Nanobody swaps against a bacterial DUF2249 protein

A proline, the second of an adjacent pair just ahead of a helix, is the landmark of this site on a bacterial DUF2249 domain-containing protein. All structures here are predicted, and every effect on binding is judged by scoring the modelled interface, not by measurement.

Target sequence: MQLIPENAQKVDVEGATVDFYKFEKDGITYYAFDTSRCGPPEPMVNAMAGLKLITAPNVKLIMINHKMPMGLLNKIEENYDIEKEELPDGRVKLVFSYRPGKSEEANLNDSSCHG

Starting nanobody: EVQLVESGGGLVQPGGSLRLSCAASGFTISSYIMGWFRQAPGQEREFVALILNRVGITDYSDSARGRFTISRDNAKNTVYLQMNSLKPEDTGVYFCAAILINGGGRGRLYHYWGQGTQVTVSS

This is the structural model for those sequences.
Amino acid sequence: MQLIPENAQKVDVEGATVDFYKFEKDGITYYAFDTSRCGPPEPMVNAMAGLKLITAPNVKLIMINHKMPMGLLNKIEENYDIEKEELPDGRVKLVFSYRPGKSEEANLNDSSCHG
Amino acid sequence: EVQLVESGGGLVQPGGSLRLSCAASGFTISSYIMGWFRQAPGQEREFVALILNRVGITDYSDSARGRFTISRDNAKNTVYLQMNSLKPEDTGVYFCAAILINGGGRGRLYHYWGQGTQVTVSS
């Protein structure tokens, strides 16, 4: 199953610990990362780093993880539109979209670590 | 020198409570991701709880959620784990961890570990 297109461009994302990939589809820019083989705190750290990229309605973030990231969701679900899907192999896929007036209020920087 | 010293472990009956402490020296805990991990005999060390940076965002393993609470006291440079409704499967050595992301661009995780404190939940 290909959740991230093979031709997606690998991109550097500040504060991330896994590779991010960028691709375009139907006028939407997607950033995608997969923490399904990672343990805490990596799913949260990478999600927070990726959410900083969602600055407009035409940009979306795809998160693939081994389980539903409840800590993340409790923190930011008011700030983004979030599509959630349980995959056949037991992983989860979340797609975060910009929510005008709400995404700007997200407190993403206070979660950053020293590096 | 970075040190993490755990305390508060012991023997407790099922349904009981314990409060673990992790006193840190050589660094300021508010600048790090702080966490608790545990290890039962013959098993790999597993995640229990974490607290991210200054705003205090927390996360828990499925087994800890609803029963355990991670907290911190920045003035004492100490992290706590309040463990309620303890079960025999919570038995193990509990380790405090300070977690740092090092490097520009794509970062790497580095863990600093304490020596651990034993928690035994048994009738």

Numbering is sequential along each chain, not by an antibody scheme. The target's proline is P41, and the starting nanobody touches it from all three binding loops, CDR1, CDR2 and CDR3. Each variant is built on and compared with the best design so far, the incumbent.

1. What does I33L+I57V do? It is predicted to bind worse, so the starting design stays. In the incumbent, CDR1's I33 rests on the target's P41, and CDR2's I57 on its helical residues M44, M48 and K75. The variant has no reliable pose. Shifted branching or a shorter side chain could loosen this packing, but the two swaps cannot be separated.

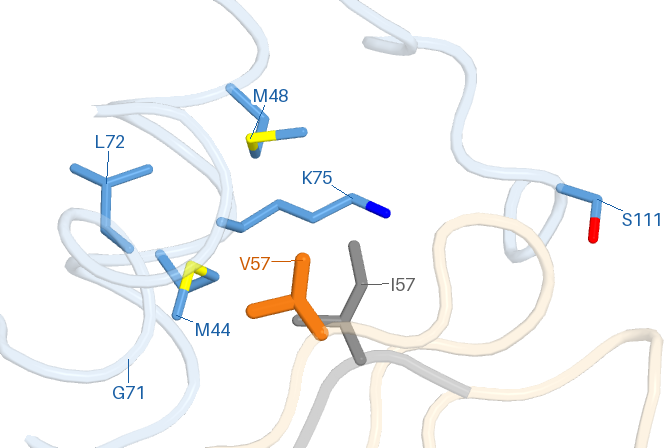
I57V near the target's M44, M48 and K75, with the old side chain gray, the new one orange and target residues blue. Here and below, any dashes link polar atoms that lie close in one sampled model; a bond that most other predictions lack is treated as absent in the text.

2. How does V55L+R106H+G107A fare? It is far inferior by the score and cannot be placed with confidence. In the incumbent, CDR2's V55 only grazes the target, while CDR3's G107 makes a backbone hydrogen bond with target A16. Binder R106 bonds to the target's T17 backbone and forms a salt bridge with its D19. Histidine, shorter and mostly uncharged, probably cannot do the same.

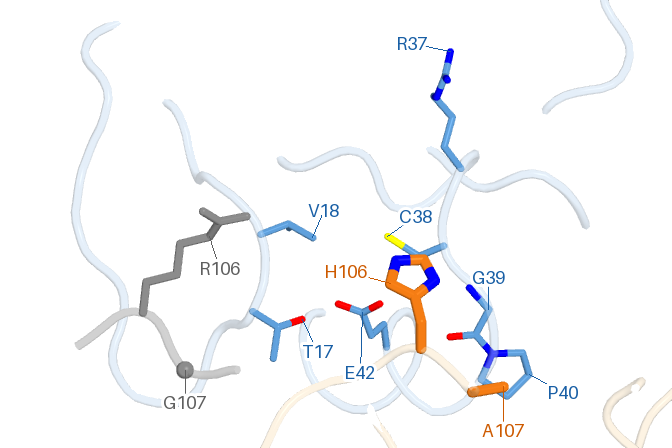
R106H+G107A laid onto the earlier design's pose, with the target's T17, V18 and E42.

3. What about R54Y+I57L+D59P, all in CDR2? The set is predicted to be strongly deleterious. The incumbent's R54 brushes target D110, and its I57 and D59 both lie against target M44. Proline might distort the binder's strand, but with three swaps and no trustworthy pose, the cause stays open.

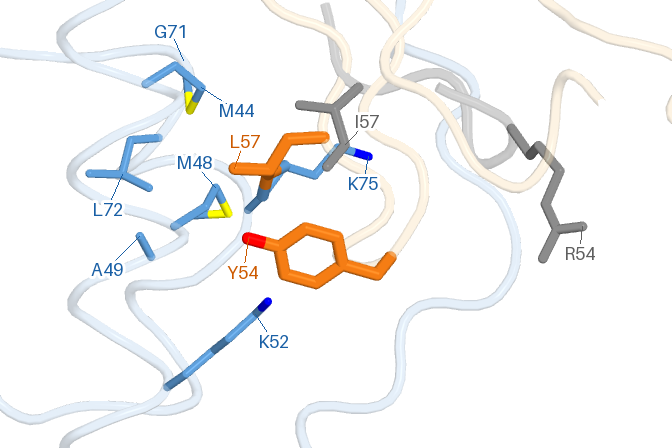
R54Y+I57L with the target's M44, M48, K52 and K75.

4. What happens with G107A alone? It is predicted to be beneficial and becomes the incumbent. The alanine keeps the backbone hydrogen bond with target A16 and adds packing against G15 in the same target loop. Its methyl group seems to fill a small gap and may also stiffen CDR3. This swap alone therefore does not explain variant 2.

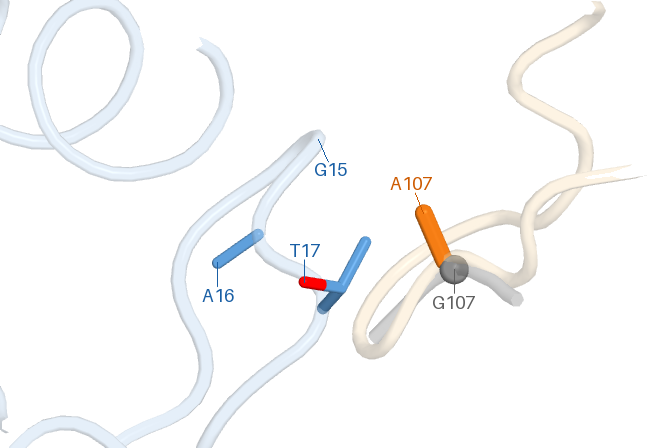
G107A beside the target's G15, A16 and T17.

5. How does V55G+A107G compare? Binding is predicted to be worse. In the incumbent, the V55 backbone now bonds to target K75, whereas G55 merely skims target D110. Binder G107 gives up the contacts with target G15 and A16. New CDR2 contacts with the target's D110 and G71 do not compensate, perhaps because glycines leave both loops too flexible.

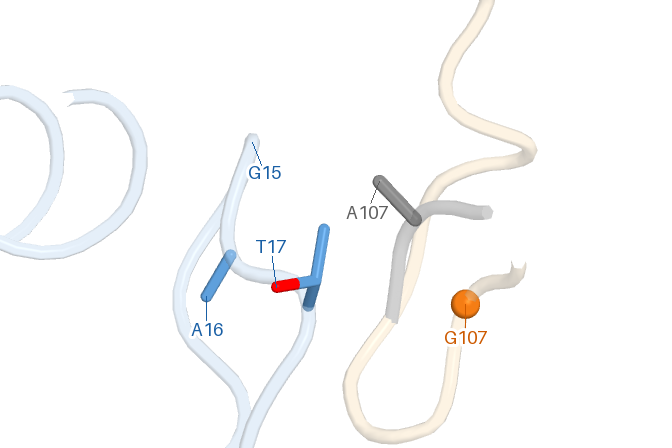
A107G with the target's G15, A16 and T17.

6. What comes of L50M+R106L? The pair is inferior by the score. Binder L106 still lies against target T17 and V18, but leucine can make neither arginine's hydrogen bond to T17 nor its salt bridge with target D19. That loss is a plausible cause, although the CDR2 methionine also trades contact with the target's P40 for its M44.

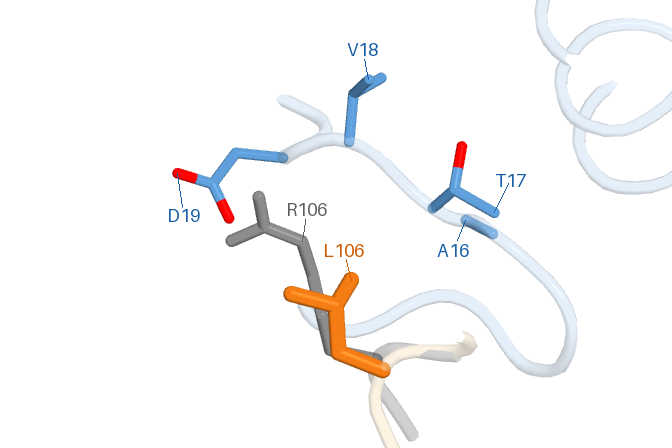
R106L with the target's T17, V18 and D19.

7. Where does I57Q+G105R land? It is predicted to bind far worse, and no dependable pose emerges. The incumbent's I57 sits among the target's M44, M48, G71 and K75, a largely nonpolar surface that may suit glutamine poorly. Its G105, in CDR3, lightly touches the target loop from V13 to A16, where arginine might not fit.

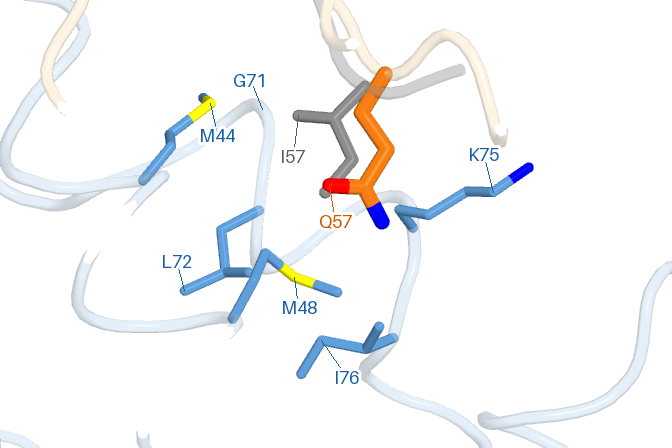
I57Q superposed on the earlier design's pose, with the target's M44, M48, L72 and K75.

8. What does G105T do by itself? This swap is predicted to be strongly deleterious, leaving the pose uncertain. The glycine's faint contacts with the target do not explain so large an effect. Threonine allows fewer backbone conformations, so it may alter the shape of CDR3.

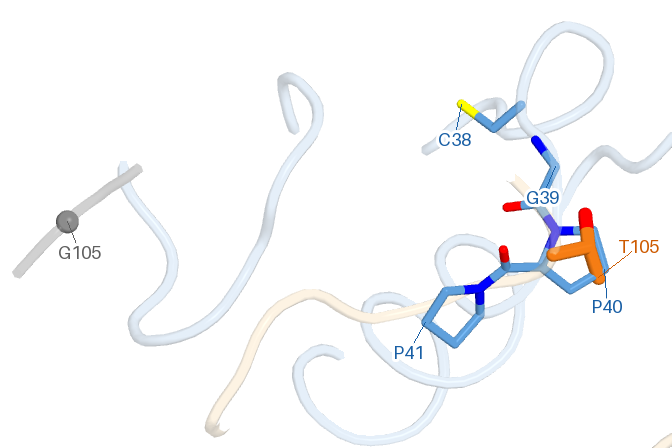
G105T laid onto the earlier design's pose, with the target's C38, G39, P40 and P41.

9. And L52V+G105Y? It is far inferior by the score, with no reliable placement. In CDR2, valine may fall short of the target's M44, which L52 reaches. In CDR3, tyrosine puts a large ring where glycine only skims the target. Either swap could be responsible.

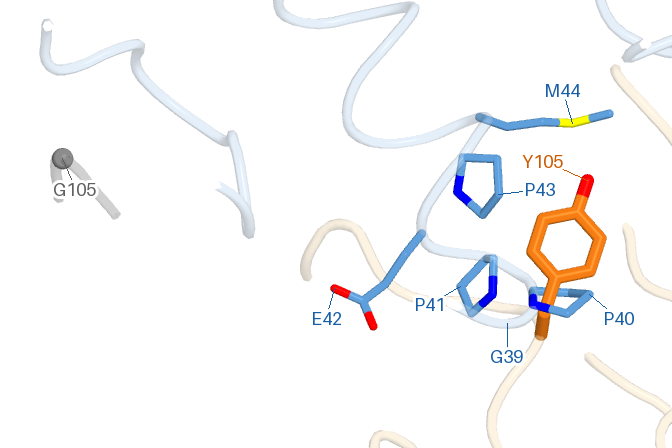
G105Y set on the earlier design's pose, with the target's P40, P41, E42 and M44.

10. What is the effect of G105T+H111W? The pair is predicted to bind better, and both swaps are carried forward. Binder H111 has no steady contact, but W111 lies against target P41, and aromatic rings generally pack well on proline. Binder T105 meets target D12 and V13, while its neighbour G104 gains a backbone bond with target G15. Only H111W distinguishes this from variant 8, so the tryptophan may anchor CDR3 in a way that accommodates threonine.

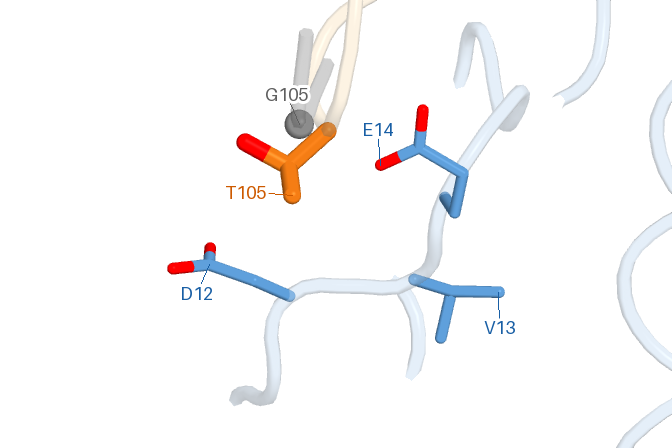
G105T beside the target's D12, V13 and E14.

11. How does V55G+L109R turn out? Predicted binding is far worse. Binder G55 loses valine's packing on the target's M48, N107 and L108, along with the bond to its K75. In CDR3, R109 forms a salt bridge with target E42 but leaves target T17 and P41, and binder I99 also loses P41. The new charge pair apparently cannot repay the lost packing.

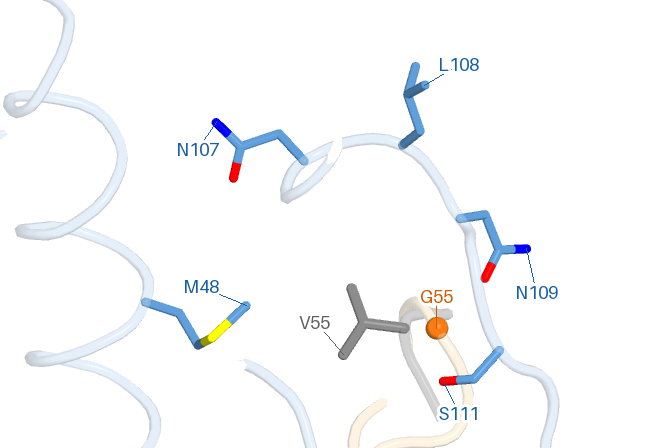
V55G with the target's M48, N107 and L108.

12. What does V55L do alone? It is predicted to be about neutral, and the incumbent stays. The leucine touches target D110 in place of valine's partners, and binder D59 loses contact with target M44. The position seems to tolerate a larger aliphatic residue. With variant 4, this makes R106H the likeliest problem in variant 2, though the backgrounds differ.

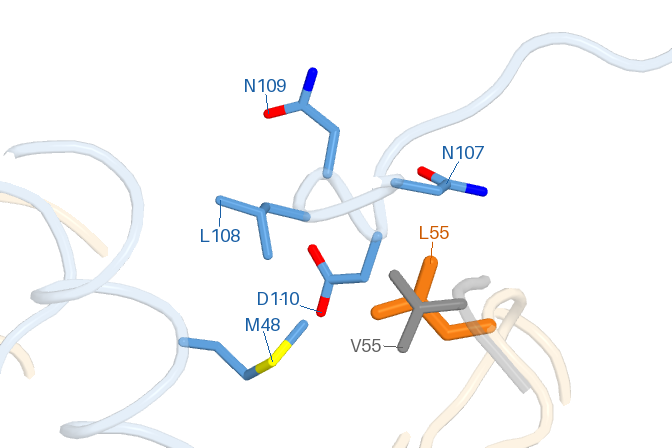
V55L with the target's M48, N107, L108 and D110.

13. What follows from G103N+T105H+A107F, all in CDR3? The variant is inferior by the score. Binder position 103 has no steady contact before or after, and H105 lets go of target D12 and V13. The new phenylalanine spreads over target E14 to T17, but hydrogen bonds to the target backbone at G15, A16 and T17 disappear. Its bulk may wedge the loops apart.

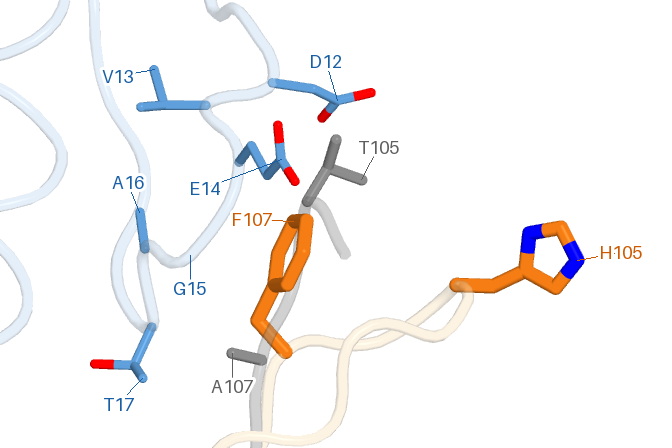
T105H+A107F along the target's D12 to T17.

14. How does R54I+V55L+I101V perform? It is superior by the score and takes over as incumbent. Binder I54 drops arginine's contacts with target D110 and S111, while L55 keeps the backbone bond to target K75. In CDR3, V101 stays on target V45 and adds a backbone bond to target S112. Binder D59 and Y60 now engage target K67, by a salt bridge and a backbone bond respectively, as some packing on target M44 and V13 is lost. The interface seems to resettle, and no single swap can be credited.

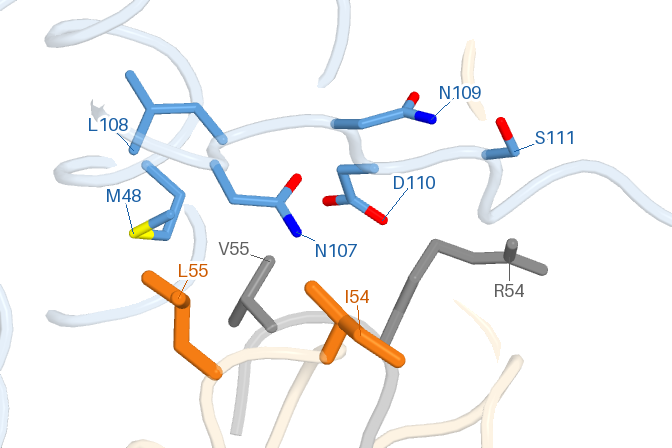
R54I+V55L with the target's M48, N107, D110 and S111.

15. What does N53P+G103P bring? The pair is predicted to be beneficial and joins the incumbent. Contacts do not explain this: binder P53 has no steady partner, P103 only brushes target E14, and L55 loses its packing on target N107. The replaced residues hardly touch the target either. Proline restricts the backbone, so it may help hold CDR2 or CDR3 in a suitable shape.

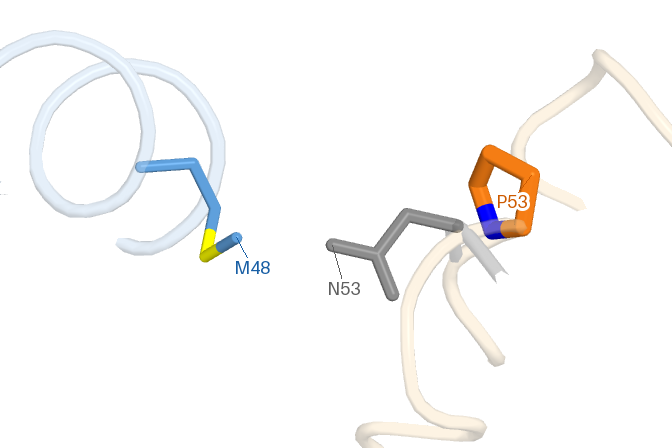
N53P with the target's M48.

16. What about D59Y+G104K? It is predicted to be strongly deleterious, and its pose is unreliable. Tyrosine removes the charge that pairs the incumbent's D59 with target K67. Lysine replaces a CDR3 glycine whose backbone bonds to target E14 and G15, a close approach that may leave little room for a side chain.

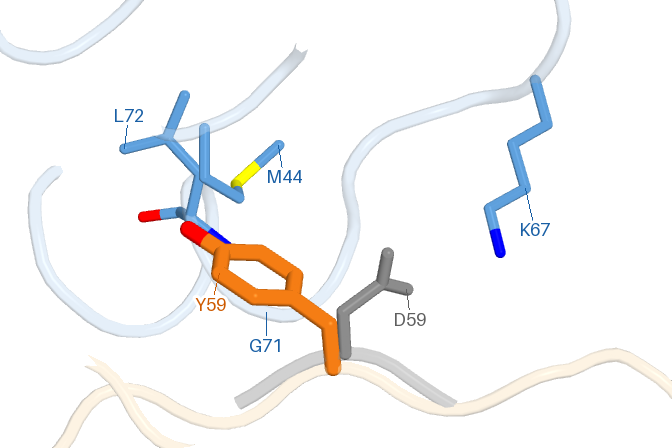
D59Y laid onto the earlier design's pose, with the target's M44, K67 and G71.

17. How does I57M+D59N compare? The variant is predicted to bind worse. Binder M57 keeps isoleucine's partners and adds target M44. Neutral N59 also touches M44, but lacks the salt bridge with target K67. That loss may matter, although binder D62 picks up a bridge to the same lysine, so the contacts give only a partial explanation.

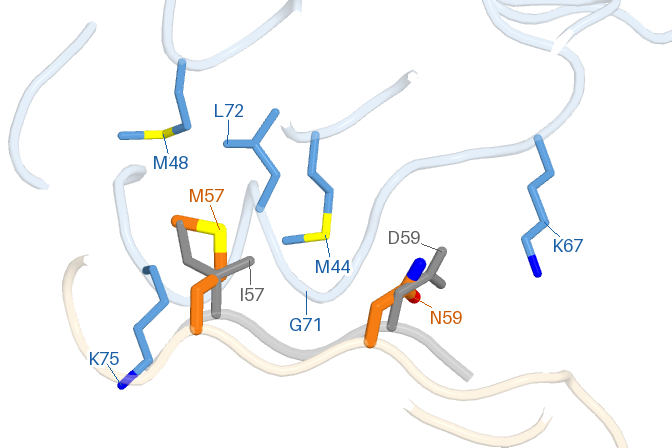
I57M+D59N with the target's M44, M48, K67 and K75.

18. What results from D59Y+W111D? It is far inferior by the score, cannot be placed reliably and is set aside. The swaps remove both the acid that pairs with target K67 and the ring that covers target P41. Aspartate is probably a poor partner for that nonpolar proline, but neither swap is tested alone.

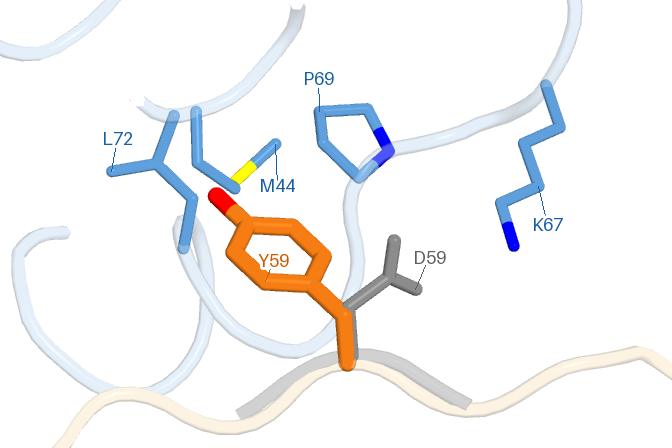
D59Y superposed on the earlier design's pose, with the target's K67, P69 and L72.

The best design overall is variant 15, which carries N53P+R54I+V55L+I101V+G103P+G105T+G107A+H111W. It is predicted to bind far better than the start, and its interface is modelled with confidence.

Final sequence: EVQLVESGGGLVQPGGSLRLSCAASGFTISSYIMGWFRQAPGQEREFVALILPILGITDYSDSARGRFTISRDNAKNTVYLQMNSLKPEDTGVYFCAAILVNPGTRARLYWYWGQGTQVTVSS

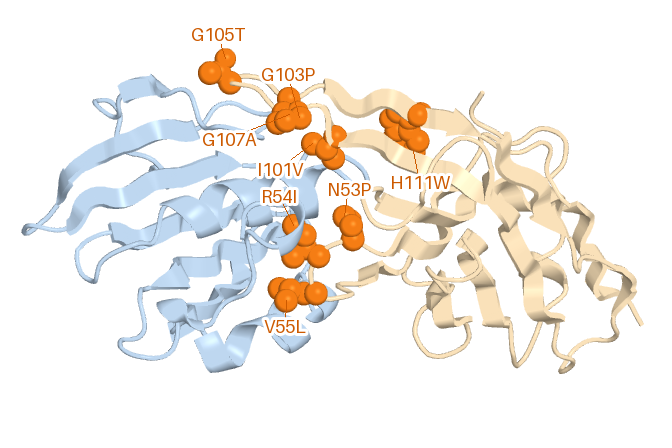
The whole final complex, with the target pale blue, the binder pale orange and side chains that differ from the start as orange spheres.

What does this target want from a binder? The predictions favor a nonpolar cover for its P40 and P41, supplied by the binder's I33, F47, L50, I99, L109 and aromatic W111. On the target's helices, around M44, V45, M48 and L72, they favor aliphatic side chains at binder positions 52, 54, 57 and 101. Every variant that replaces I57 loses, though always with other swaps present.

Along the target loop from D12 to D19, the models favor close backbone hydrogen bonding, with glycine at binder position 104 and alanine at 107. Threonine at 105 is favored only alongside W111. Charge pairs flank the nonpolar centre: binder R106 with target D19, and binder D59 with target K67. Prolines at binder positions 53 and 103 are favored as a pair, possibly for loop shape.

The predictions argue against glycine at binder position 55, bulky residues at 104, 105 or 107, charges at 109 or 111, and removing the charge at 59 or 106. These warnings come from combined swaps, so each is an inference about its position.